# Side-chain replacements in a minibinder against a HEPN domain-containing protein

The target was a HEPN domain-containing protein.

Target sequence: MYESQELEFKNIHEAASEIRKIDVSEECVRIMSKKAVFLCIKLHNVRNAVANILKQEMISAKGDATVSQYTVNCAKENTDVLLMGTLSQYLCLISKMRLQGYYMGEKKAEYDAVASDIEKILKPRLQKK

Starting binder: GSEIRKALLEIAEIDDAVDQFFAVSDFADKYGKEAAEILAGYLQAFAENIDRPGKVVRLFREMIRNYLQ

Folding the sequences together gives this model.
């Protein structure tokens, strides 16, 4: 009846192409295309303080993250982190991590490095036309 | 300085929110310490307005104008 289709998009341009067919504004296309591309990003050996902030900020952005069960009780000092979300949620996360960095004094560079690593992965999905 | 002024004026010409985001990221790599206040303002505005990209571009243009007064 509805002739439903499963679709998967590698980048915002593929998503924008399909969204535009629904007769929406170009502003809507820009907003929605970033919500139609999902990825998981794994970071290795992240210091517990940073990992906890990553999880909190990604959940706040409506994505999610997995950290080790030993992060809370400090049984280990570091954890791998698996982030899950859309491009829109990652852009929000990057901004929040860089903002957190301004409150970290000499540890600012660590937060900027996490943000930069994520940003490099996102770039080819956002900037190709 | 004059380098920061020139860089911010170039960013103010960007109409696309994603292009602006990456241009600000490059600016922050060079001037993050010197321009901390305007950068923190941008990061907050971007995160709060993720679904209003036109608003983010306009807000940052206003912040740049105020910063360069």

All structures and binding outcomes here are computational predictions, and none was measured.

## 1. Ala40 to Met

Changing the binder's Ala40 to Met gave a design that scored above the starting sequence, the first reference. From binder helix 2, alanine had reached only target Tyr102, whereas methionine also lay against Leu99 and Tyr103. The longer, flexible chain probably covered this hydrophobic patch better, although binder Gln44 lost its contact with Leu99. The Met40 design became the reference.

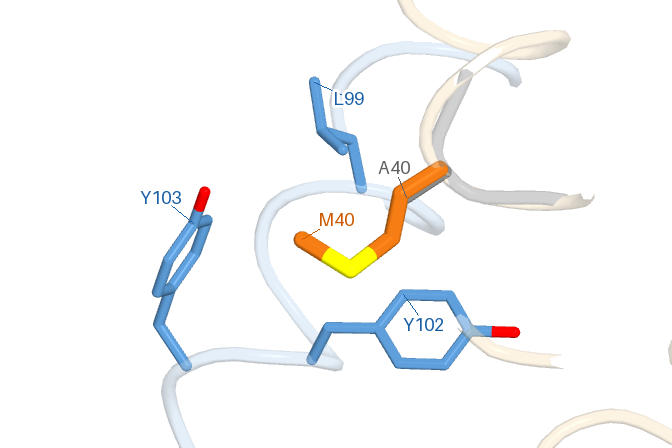
Ala40 to Met, with the old side chain in gray, the new one in orange, and target Leu99, Tyr102 and Tyr103 in blue. Each close-up shows one of several predicted models, with close polar atoms joined by dashes; a bond that most other predictions lack is treated as absent in the text.

## 2. Ala28 to Asp

The calculation strongly disfavored Ala28 to Asp, and it was dropped. This helix 2 alanine had only grazed target Arg98. An acid might have been expected to pair with that arginine, but the variant could not be placed reliably on the target, leaving the cause unclear.

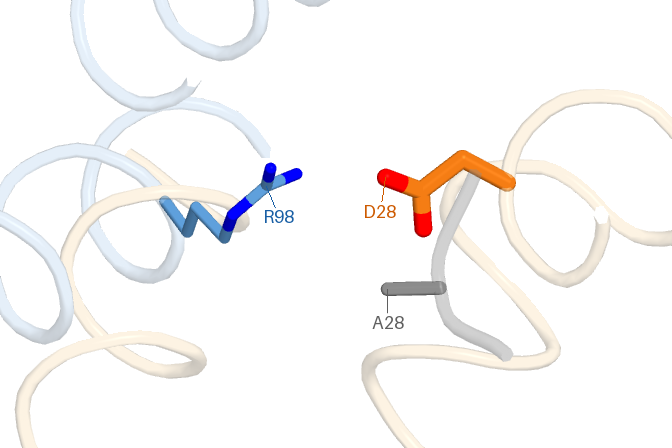
Ala28 to Asp near target Arg98, with the variant superimposed on the reference pose.

## 3. Asp19 to Tyr

Asp19 to Tyr, also in helix 2, scored far below the reference. The aspartate had made no persistent contact, while tyrosine rested against target Gln127. That added contact did not explain the decline, and Asp19 stayed.

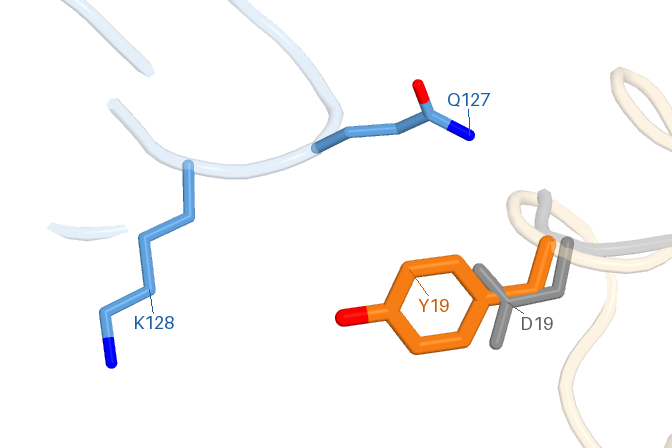
Asp19 to Tyr beside target Gln127 and Lys128.

## 4. Val18 to Ala

Trimming Val18 to Ala was heavily disfavored. Valine had merely brushed target Lys34 and Leu126, yet without it the binding mode became uncertain. It may have supported helix 2 or neighboring interface side chains, and it was retained.

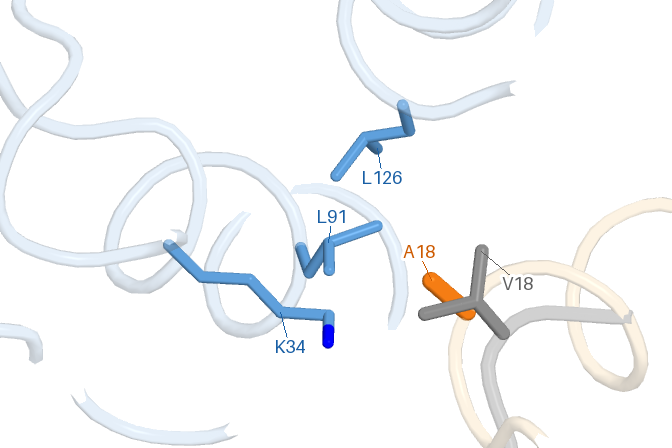
Val18 to Ala with target Lys34, Leu91 and Leu126.

## 5. Phe21 to Asn

With Phe21 to Asn, the design scored about level with the reference and was not adopted. The helix 2 ring had packed against target Leu91 and Ile94; asparagine only skimmed Leu91 and Glu119. New contacts elsewhere may have compensated: binder Val18 met target Leu126, and binder Leu43 gained packing against target Tyr102 and a backbone hydrogen bond with Ser95.

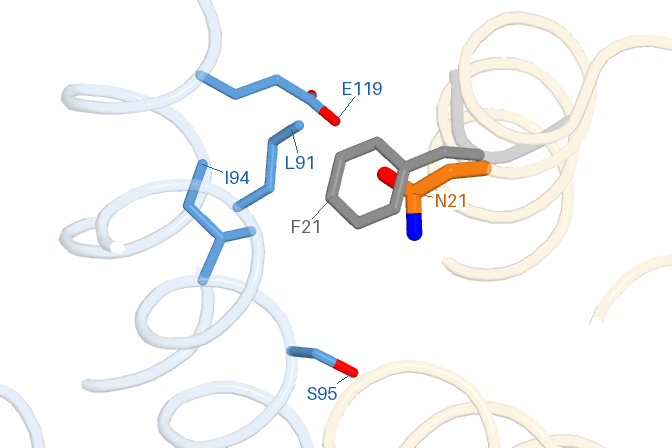
Phe21 to Asn among target Leu91, Ile94, Ser95 and Glu119.

## 6. Phe46 to Leu

The replacement Phe46 to Leu fell far below the reference. Late in helix 2, phenylalanine had sat against target Leu91, while leucine met Ser95 instead. Binder Ile50 picked up Leu91, and binder Val18 and Leu43 also gained contacts, but these apparently could not stand in for the ring, which was kept.

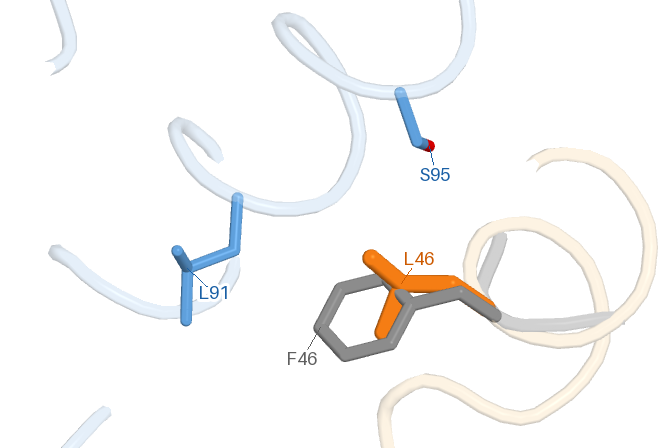
Phe46 to Leu next to target Leu91 and Ser95.

## 7. Phe22 to His

Phe22 to His was strongly disfavored and discarded. From helix 2, phenylalanine had spanned target Glu119, Lys123, Leu126 and Gln127; with histidine, no dependable complex emerged. The smaller, more polar ring was probably a poor partner for leucine and the aliphatic stems of the surrounding polar residues.

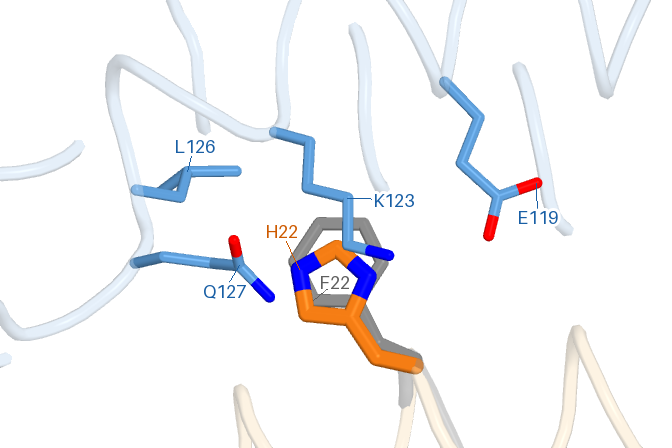
Phe22 to His overlaid on the reference pose, with target Glu119, Lys123, Leu126 and Gln127.

## 8. Met40 to Phe

The design carrying Met40 to Phe scored far below the reference, so methionine remained. Both side chains contacted target Leu99, Tyr102 and Tyr103, and binder Val18 even gained target Leu126, so the contacts alone offered no explanation. Perhaps the patch needed more reach than alanine offered and more flexibility than a ring allowed.

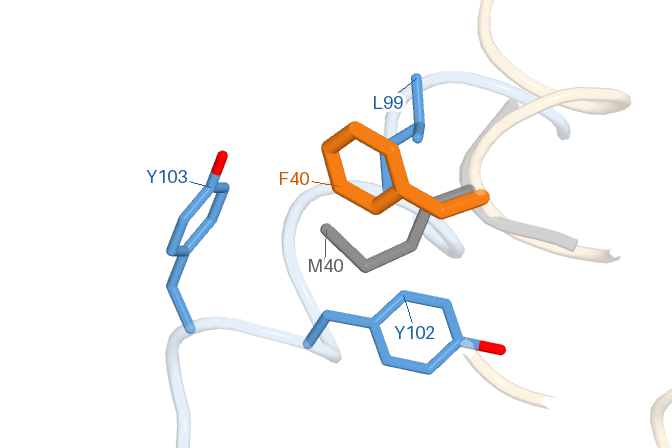
Met40 to Phe against target Leu99, Tyr102 and Tyr103.

## 9. Ser25 to Leu

The calculation favored Ser25 to Leu. This helix 2 serine had hydrogen-bonded to target Glu119, whereas leucine packed against both Arg98 and Glu119, plausibly along their methylene groups. Binder Phe21 also gained target Ser95, binder Phe22 reached target Leu91, and binder Leu43 formed a backbone hydrogen bond with Ser95. Broader packing seemed to outweigh the lost serine bond, and the design with Leu25 and Met40 became the reference.

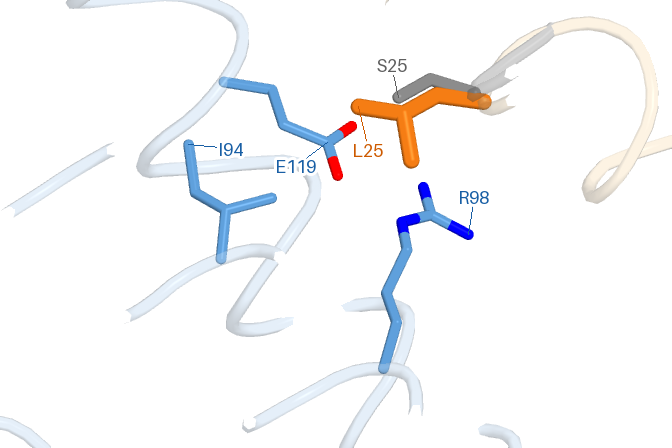
Ser25 to Leu with target Ile94, Arg98 and Glu119.

## 10. Gly32 to Leu

Gly32 to Leu put the design far below the new reference and was set aside. Glycine, in helix 2, had made a backbone hydrogen bond with target Tyr102; leucine managed only a glancing contact with Lys108. Its bulk probably kept the backbone from approaching the tyrosine.

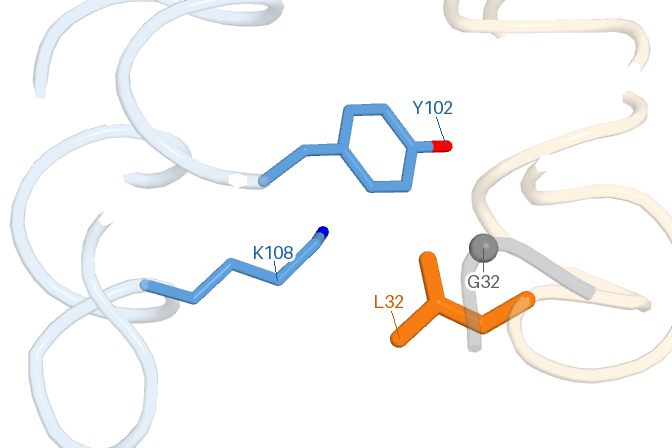
Gly32 to Leu near target Tyr102 and Lys108.

## 11. Phe46 to Val

Shortening Phe46 to Val was heavily disfavored, and Phe46 stayed. Valine gave up target Leu91 and scarcely reached Ser95. Although binder Ile50 gained target Leu91 and Cys92, the contacts that binder Phe21, Phe22 and Leu43 had acquired with Leu25 disappeared. Together with the leucine result at position 46, this suggested that smaller aliphatic groups could not fill the ring's place.

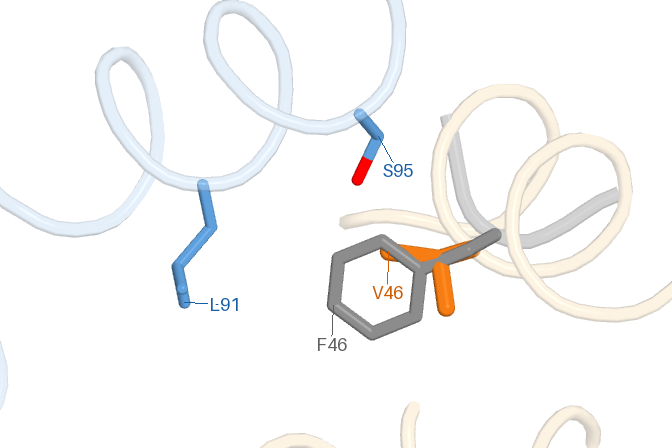
Phe46 to Val beside target Leu91 and Ser95.

## 12. Glu10 to Arg

The calculation was essentially indifferent to Glu10 to Arg, and the reference stood. Neither side chain engaged the target consistently from helix 1, which probably explained why reversing the charge mattered so little.

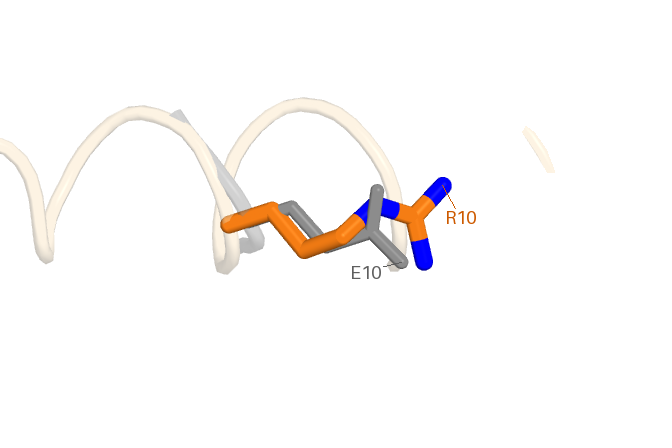
Glu10 to Arg, with no target residue near enough to be shown.

## 13. Phe21 to Tyr

Phe21 to Tyr scored below the reference and was not kept. Tyrosine preserved the contacts with target Ile94 and Ser95 and added packing and a hydrogen bond to Glu119, but left Leu91. Despite gains at binder Val18, Phe46 and Ile50, binder Phe22 lost target Leu91, binder Leu25 lost target Glu119, and the salt bridge from binder Asp29 to target Arg98 broke. Accommodating the hydroxyl may have cost more than its bond returned.

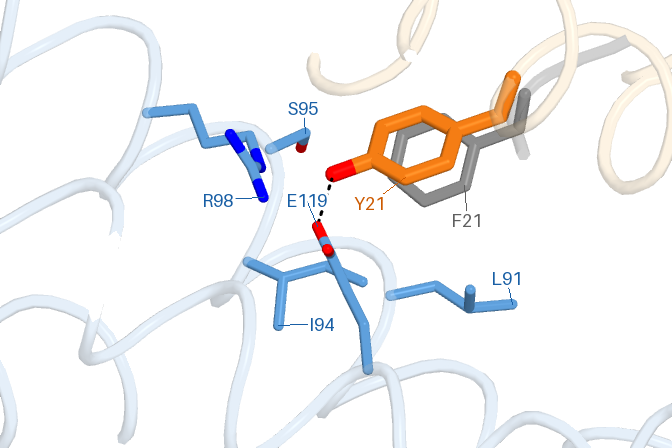
Phe21 to Tyr among target Leu91, Ile94, Ser95, Arg98 and Glu119.

## 14. Leu39 to Tyr

The helix 2 replacement Leu39 to Tyr was disfavored, so leucine was retained. Either residue lay against target Tyr102, but in the variant binder Leu43 no longer did. The larger side chain may have disturbed how neighboring helical turns shared that ring.

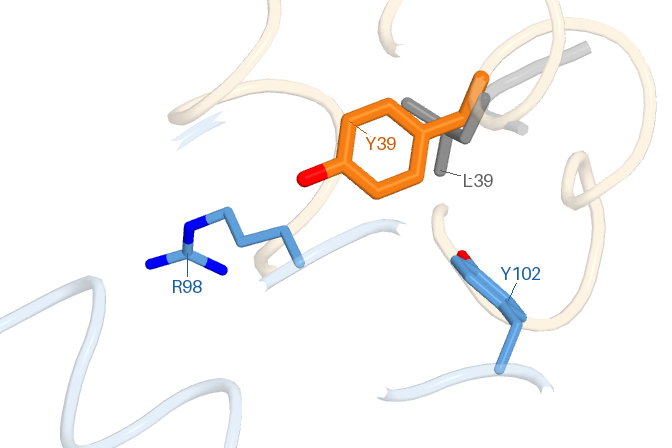
Leu39 to Tyr with target Arg98 and Tyr102.

## 15. Asp51 to Ser

With Asp51 to Ser, the design scored far below the reference and was dropped. From the loop after helix 2, aspartate had packed against target Ile31 and formed a salt bridge with Lys35; serine kept only a faint contact with Ile31. Binder Gly32 and Leu43 also lost their backbone hydrogen bonds to the target, and binder Phe22 lost target Leu91. The charge pair may therefore have helped seat the whole helix.

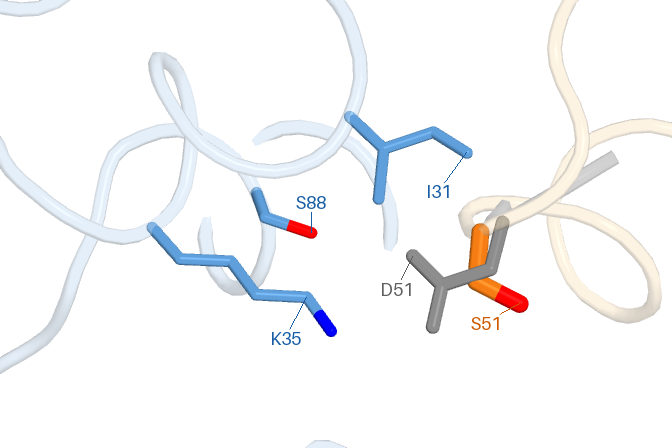
Asp51 to Ser near target Ile31, Lys35 and Ser88.

## 16. Ala47 to Thr

Ala47 to Thr was neither clearly favored nor disfavored, leaving the reference unchanged. Near the end of helix 2, alanine had contacted target Lys96, while threonine met Cys92 and Ser95. Binder Phe21 lost Ser95 and binder Phe22 lost target Leu91, so gains and losses perhaps canceled.

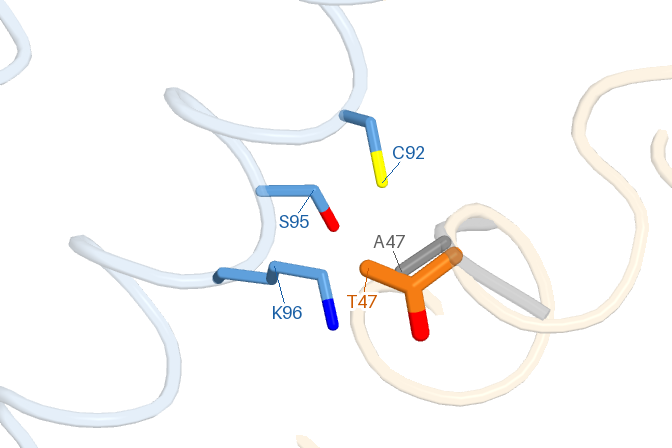
Ala47 to Thr beside target Cys92, Ser95 and Lys96.

## 17. Leu43 to Asn

The calculation strongly disfavored Leu43 to Asn, and leucine stayed. From helix 2, it had nestled among target Ser95, Arg98, Leu99 and Tyr102, with a backbone hydrogen bond to Ser95. Asparagine retained only the packing against Ser95, while binder Phe21 and Phe22 shed contacts too. A polar amide was probably ill suited to this largely nonpolar seat.

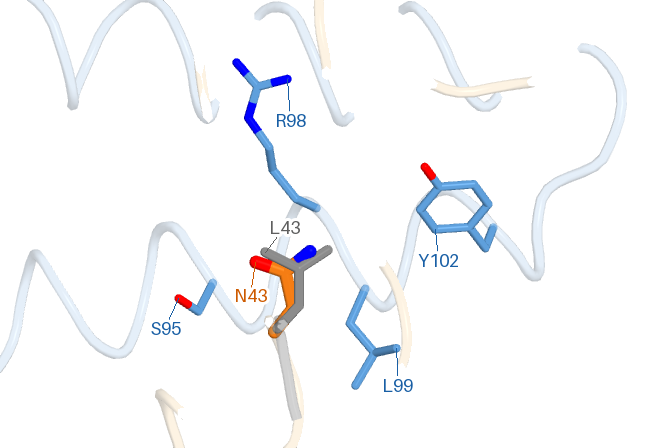
Leu43 to Asn among target Ser95, Arg98, Leu99 and Tyr102.

## The resulting design and the target's preferences

The best design combined Ala40 to Met with Ser25 to Leu. It scored far above the start, and its interface was predicted with confidence.

Final binder: GSEIRKALLEIAEIDDAVDQFFAVLDFADKYGKEAAEILMGYLQAFAENIDRPGKVVRLFREMIRNYLQ

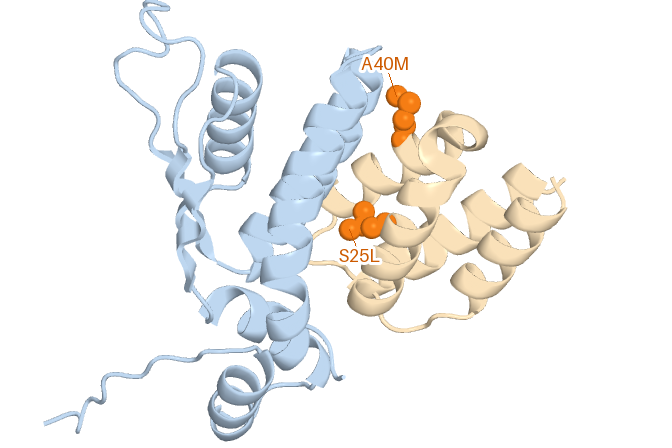
The final complex, with the target in pale blue, the binder in pale orange, and the replaced side chains, Leu25 and Met40, as orange spheres.

The predictions favored an interface carried mainly by nonpolar side chains along binder helix 2. Around target Leu99, Tyr102 and Tyr103, they preferred flexible methionine at binder position 40, leucines at 39 and 43, and glycine at 32 with its backbone hydrogen bond. Leucine at 25 suited target Arg98 and Glu119 despite their charges. Phenylalanine was preferred at 46, against target Leu91, and at 22, against target Leu91, Glu119, Lys123 and Leu126. Binder Asp51 supplied an acid for target Lys35; binder Asp29 did so for target Arg98, though it was never varied.

The predictions argued against polar replacements at binder positions 22 and 43, smaller side chains at 18 and 46, bulk at 32, and removing the charge at 51. They also disfavored aspartate at 28, phenylalanine at 40, and tyrosine at 19, 21 or 39. Arginine at 10, asparagine at 21 and threonine at 47 were tolerated without a computed gain.